Side chains at the interface of a minibinder and an Aureimonas protein

The target is a putative restriction endonuclease domain-containing protein from Aureimonas.

Target sequence: MNVQSRGIDEAQKMSIEGFFRWADGLDARYELVDGVPRLQPWVRRSHSLIAGNIAFALQTQLDRSRYAVHQGDFAISTGPNSIRYADVLVEPRGASLDERTADAAILLVEILSPSTMHVDFGPKAQEYLALPGLDTYLIVDADRRRVWKWSRDAEGDWPDDPLCMEDDNSEVILNAVGARLSFQDIYRDVR

Starting minibinder, 63 residues: MSASKLFRSALLIMISFFEDHEDYANDDYIEEAVEDLYEDFSENVSEEEFEEALEEYEERRRR

The site on the target combines a helix bearing F121, A125 and Q126 with strands bearing I139, R146, W148 and W150. Loops add P114, M117 and the acidic D143, D160 and D161. The binder meets this surface mainly through its first helix. All structures and binding effects described here come from evaluating computer models of the complex, not from measurement. Each mutant is compared with its parent, the best design up to that point.

The mutation A10L is predicted to stabilize the complex greatly. In the binder's first helix, A10 contacts only the target's F121, whereas leucine also reaches A125 and W150. Nearby, binder I13 trades target P162 for W150. The longer hydrophobic side chain probably fills space that alanine leaves open between the target's helix and strands. This mutant becomes the parent.

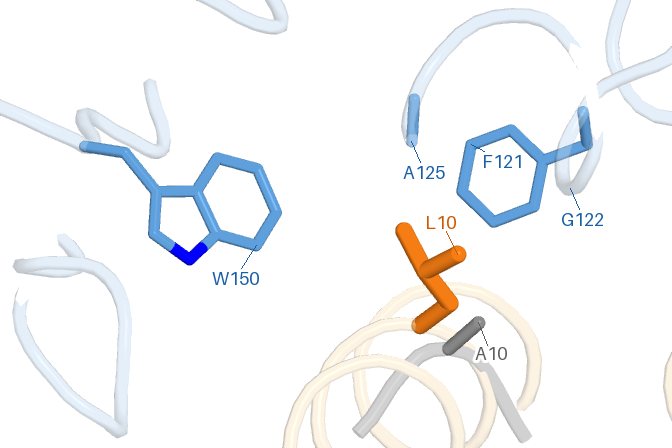
A10L beside target F121, A125 and W150, with the old side chain in gray, the new one in orange and target residues in blue. Each close-up shows one of several predicted models, with close polar atoms joined by dashes; the text counts only contacts that most of the models share.

The double mutant L10F/L37T is predicted to bind much more weakly. Phenylalanine keeps the partners of L10 and adds target I139, but binder M14 loses target F121. In the second helix, L37 grazes target F121 and G122, while threonine makes no lasting contact. The ring may crowd the pocket, or the polar, β-branched threonine may weaken the binder's own packing. Either way, reaching more residues does not ensure a better interface. The parent is kept.

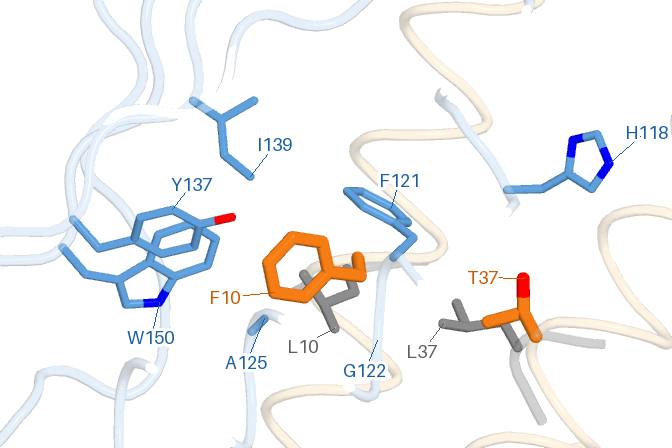
L10F and L37T with target residues including F121, G122, A125, I139 and W150.

For S9A/S42K, the predicted effect is positive. Binder S9, in the first helix, hydrogen-bonds to target D161 and the backbone of D160. Alanine gives up these bonds and only brushes target W150, D160 and P162. However, binder R8 gains a salt bridge to target D161, and binder F17 now reaches target I139 and W148. Loop position 42 has no stable partner on the target before or after. Alanine may favor the helix and free the aspartate for arginine, though its share cannot be separated from that of S42K. Both mutations are carried forward.

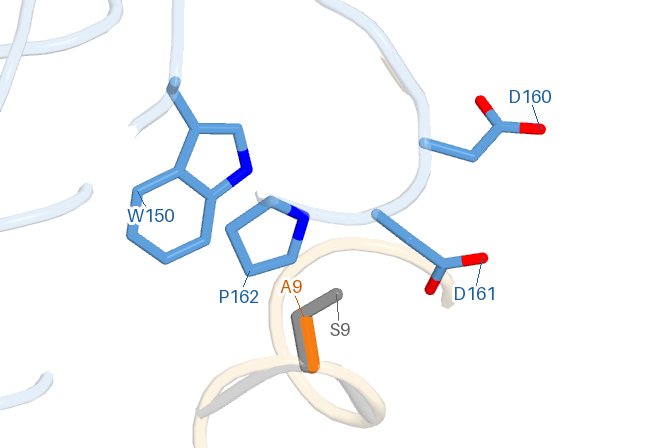
S9A beside target W150, D160, D161 and P162.

M1E/Y24L is predicted to destabilize the complex. The binder's N-terminal methionine lies against target W158 and D160, and glutamate holds neither, perhaps because the acidic loop repels it. In the loop after the binder's first helix, Y24 covers target P114 and S115, while leucine retains only P114. The contacts recently gained by binder R8 and F17 also disappear. Either mutation could be responsible, and neither is kept.

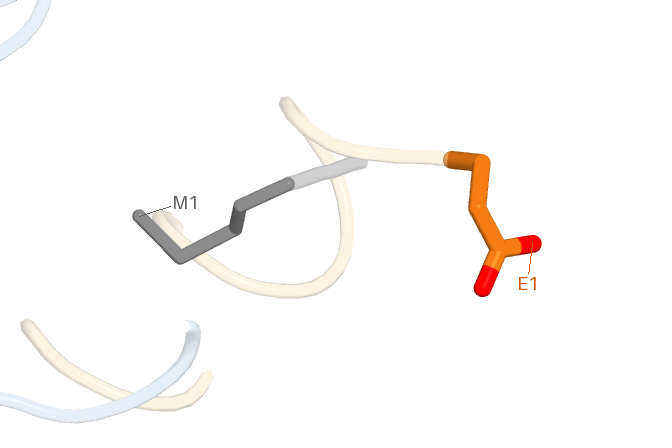
M1E, with the old binder overlaid on the new pose and no target residue near enough to draw.

With L6F/A9L, the predicted effect is strongly negative. Both mutations enlarge side chains on the first helix. Binder L6 touches target Q126 and L129, to which phenylalanine adds A125. Leucine at position 9 replaces alanine's light contacts by pressing against target D161 and P162. Meanwhile, binder R8 loses its salt bridge to target D161, and binder M1 loses target W158. Extra bulk at one or both positions plausibly displaces these neighbors, and the parent stands.

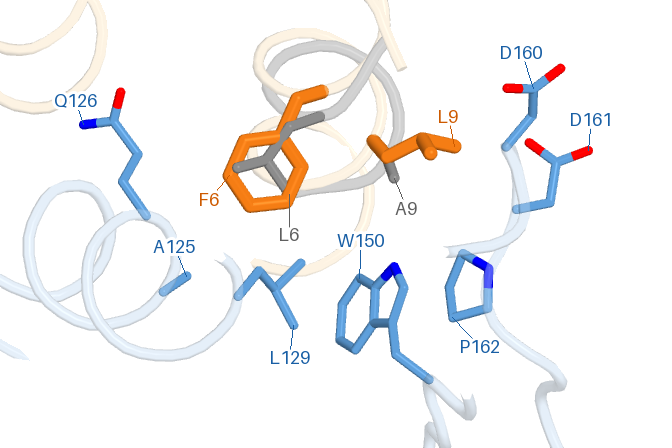
L6F and A9L with target residues including A125, Q126, L129, D161 and P162.

Weaker binding is predicted for S16T/F41Q. In the first helix, S16 hydrogen-bonds to target R146, whereas threonine leans on target W148. In the second, F41 rests on target G122 and Q126, and glutamine replaces that packing with a hydrogen bond to Q126. Such a bond competes with water and may not repay the loss of an aromatic ring. The binder's R8 salt bridge is lost again, as are the contacts of its F17 with target I139 and W148. The pair is discarded.

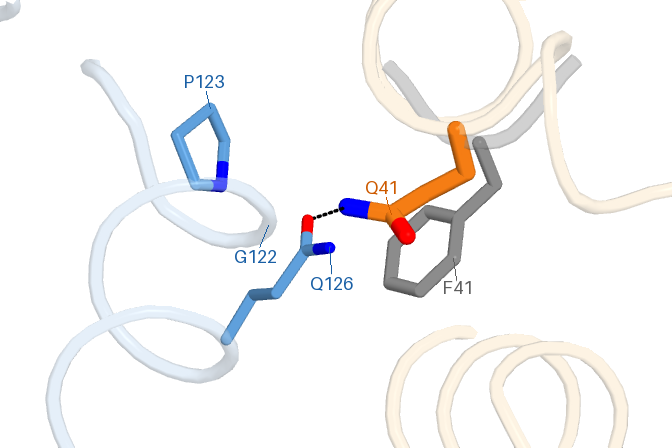
F41Q beside target G122, P123 and Q126.

The mutant F17I/H21N is predicted to bind more tightly. Isoleucine at position 17 of the first helix keeps the ring's contacts with target S113, P114, M117 and W148, but gives up L112, I139 and D141. In the following loop, asparagine preserves histidine's contact with target P114 and its hydrogen bond to D143. Elsewhere, binder A9 settles against target W150, binder I13 reaches target I139, and binder S16 gains a backbone hydrogen bond with target R146. The smaller side chains may let the helix seat more closely, although neither is tested alone. This mutant becomes the parent.

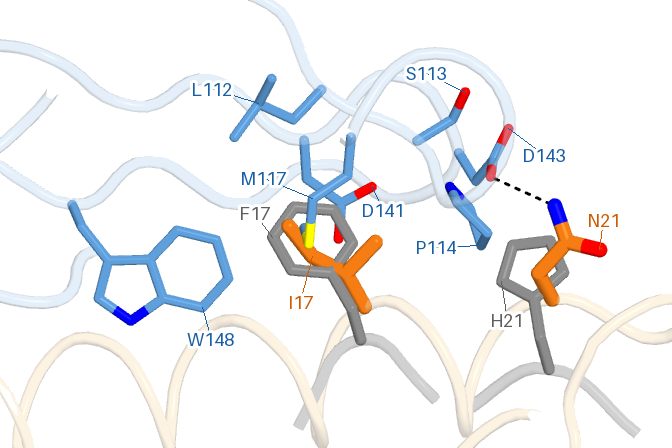
F17I and H21N with target residues including S113, P114, M117, D143 and W148.

F18L leaves predicted binding essentially unchanged. Near the end of the first helix, F18 touches target P114 and M117. Leucine keeps only P114, and binder N21 loses its hydrogen bond to target D143. These interactions appear to be dispensable here, but with no gain the parent is retained.

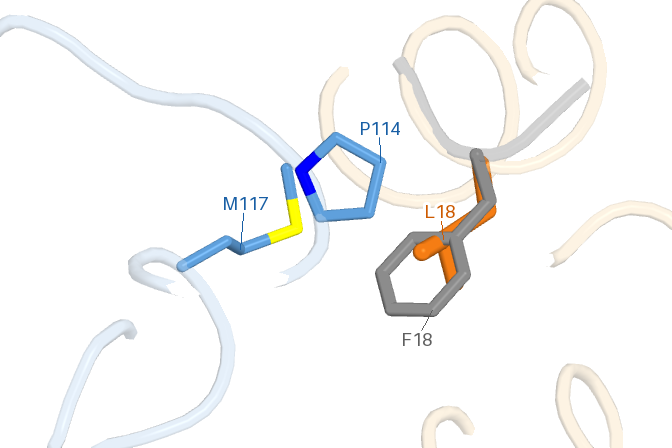
F18L beside target P114 and M117.

The predicted effect of S16D/F18L is neutral. Leucine again lets go of target M117. Aspartate at position 16 loses serine's contact with target W148 but keeps the backbone hydrogen bond with R146. A negative charge near that arginine might seem attractive, yet no new salt bridge appears. Neither mutation is adopted.

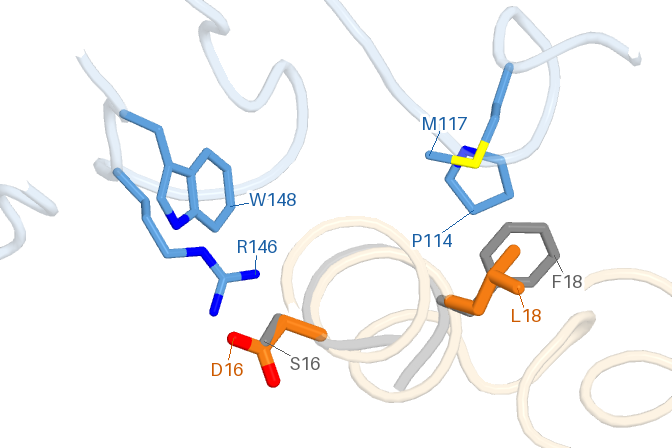
F18L and S16D with target P114, M117, R146 and W148.

M1I is predicted to bind about as tightly as the parent. Methionine contacts target W158 and D160, and the shorter isoleucine contacts only D160. The tryptophan contact therefore seems to contribute little, and methionine stays.

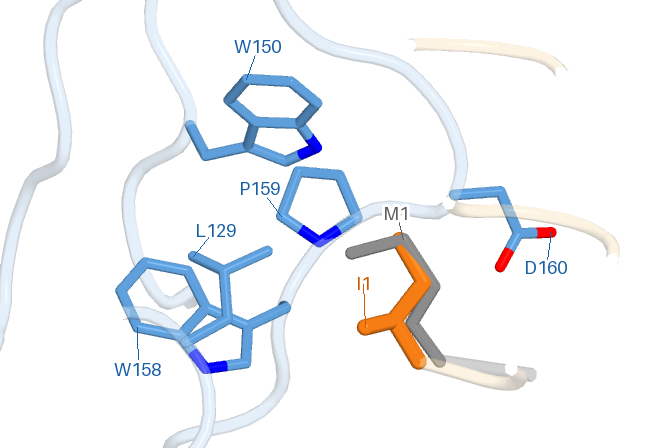
M1I with target L129, W150, W158, P159 and D160.

A25S/Y38W has no appreciable effect on the predicted stability of the complex. Binder position 25 lies in a loop and position 38 in the second helix, and neither engages the target consistently before or after mutation. This probably explains why both added polarity and added bulk are tolerated. The parent is unchanged.

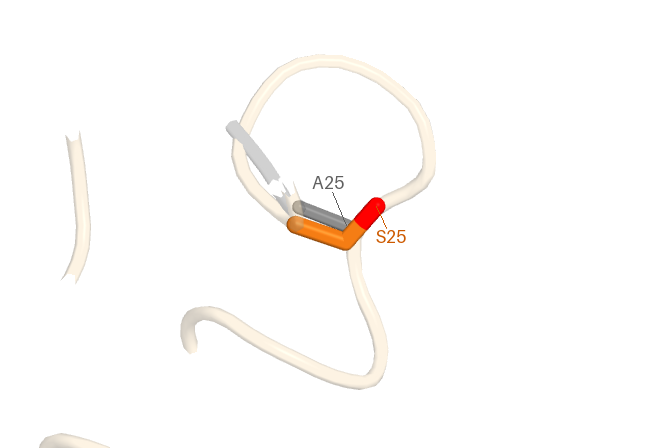
A25S, with no target residue near enough to draw.

L10I is predicted to destabilize the complex. In the current parent, L10 contacts target F121 and A125. Isoleucine keeps both and adds W150, while binder S16 loses target W148. That loss also occurs in a neutral mutant, so the contacts do not explain the result. Branching at the β carbon may suit the helix or the pocket less well. Leucine is retained.

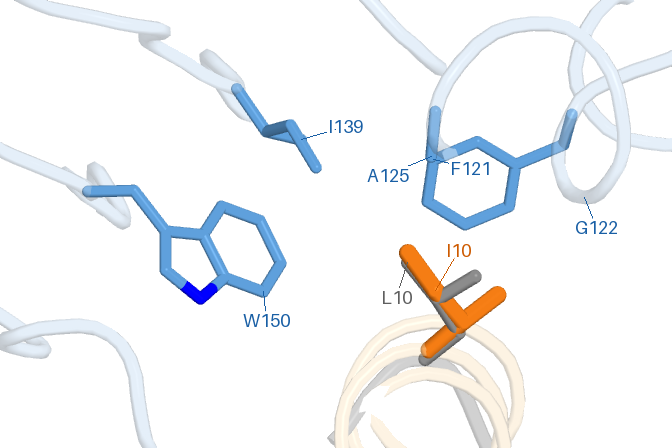
L10I beside target F121, G122, A125, I139 and W150.

For K5A/D36R, the predicted effect is negligible. Alanine in the first helix still touches target D160 but cannot form lysine's salt bridge with it. In the second helix, D36 skims target V119, while arginine finds no consistent partner. Binder S16 also loses target W148. The salt bridge may be worth little, as is common for ion pairs exposed to water. The parent is kept.

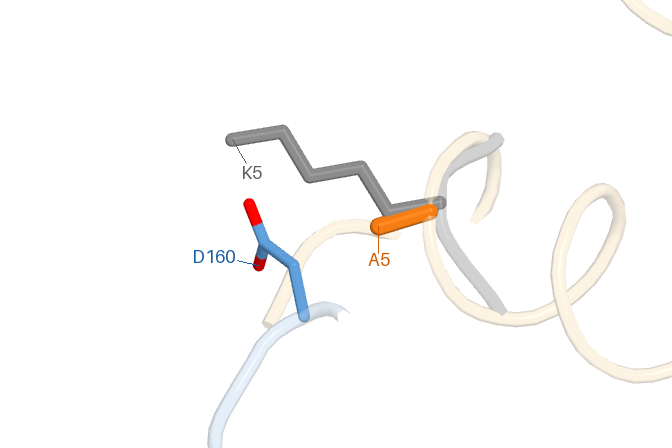
K5A beside target D160.

D36R alone is predicted neither to stabilize nor to destabilize the complex. This time arginine lies against target V119, which aspartate only just reaches. Since the charge reversal is neutral by itself, it is unlikely to be masking a large cost of K5A in the preceding mutant. It is not carried forward.

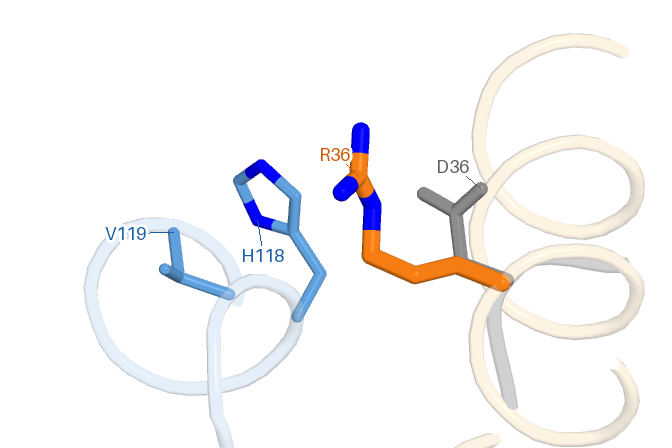
D36R beside target H118 and V119.

Predicted binding for M1I/S16D is about equal to the parent's. Isoleucine here matches methionine's contacts with target W158 and D160. Aspartate again keeps the backbone hydrogen bond with target R146 and loses W148. Both mutations are tolerated, as before, and the parent stands.

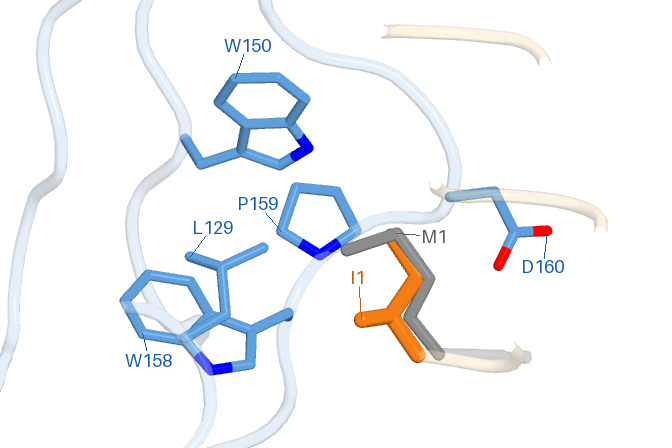
M1I with target L129, W150, W158, P159 and D160.

The best design carries S9A/A10L/F17I/H21N/S42K. Its interface is modelled with confidence, and it is predicted to bind much more tightly than the starting binder.

Final sequence: MSASKLFRALLLIMISIFEDNEDYANDDYIEEAVEDLYEDFKENVSEEEFEEALEEYEERRRR

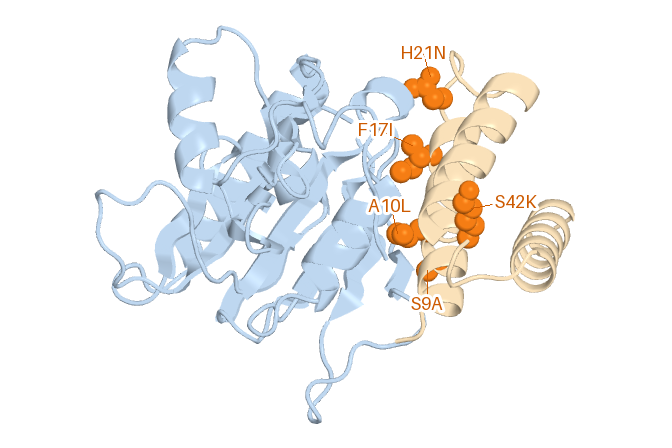
The final complex, with the target in pale blue, the binder in pale orange and side chains that differ from the start as orange spheres.

The predictions favor a binder helix that presents moderately sized hydrophobic side chains to target F121, A125, I139, W148 and W150. The clearest preference is at binder position 10, where leucine outperforms both alanine and isoleucine. Binder L6, I13 and M14 extend this face, along with a small alanine at 9 and isoleucine at 17, each of the latter two supported only as part of a double mutant. Around the edge, the favored design pairs binder R8 with target D161, binder D20 with target R146, and binder N21 with target D143. It also keeps a hydrophobic residue at position 1 and aromatic rings at 24 and 41.

The models disfavor extra bulk at binder positions 6, 9 and 10, glutamate at 1, threonine at 16 or 37, and loss of the rings at 24 and 41, although all these warnings rest on paired mutations. Binder positions 5, 18, 25, 36 and 38 accept the substitutions tried, and position 16 accepts aspartate, with little change in predicted binding.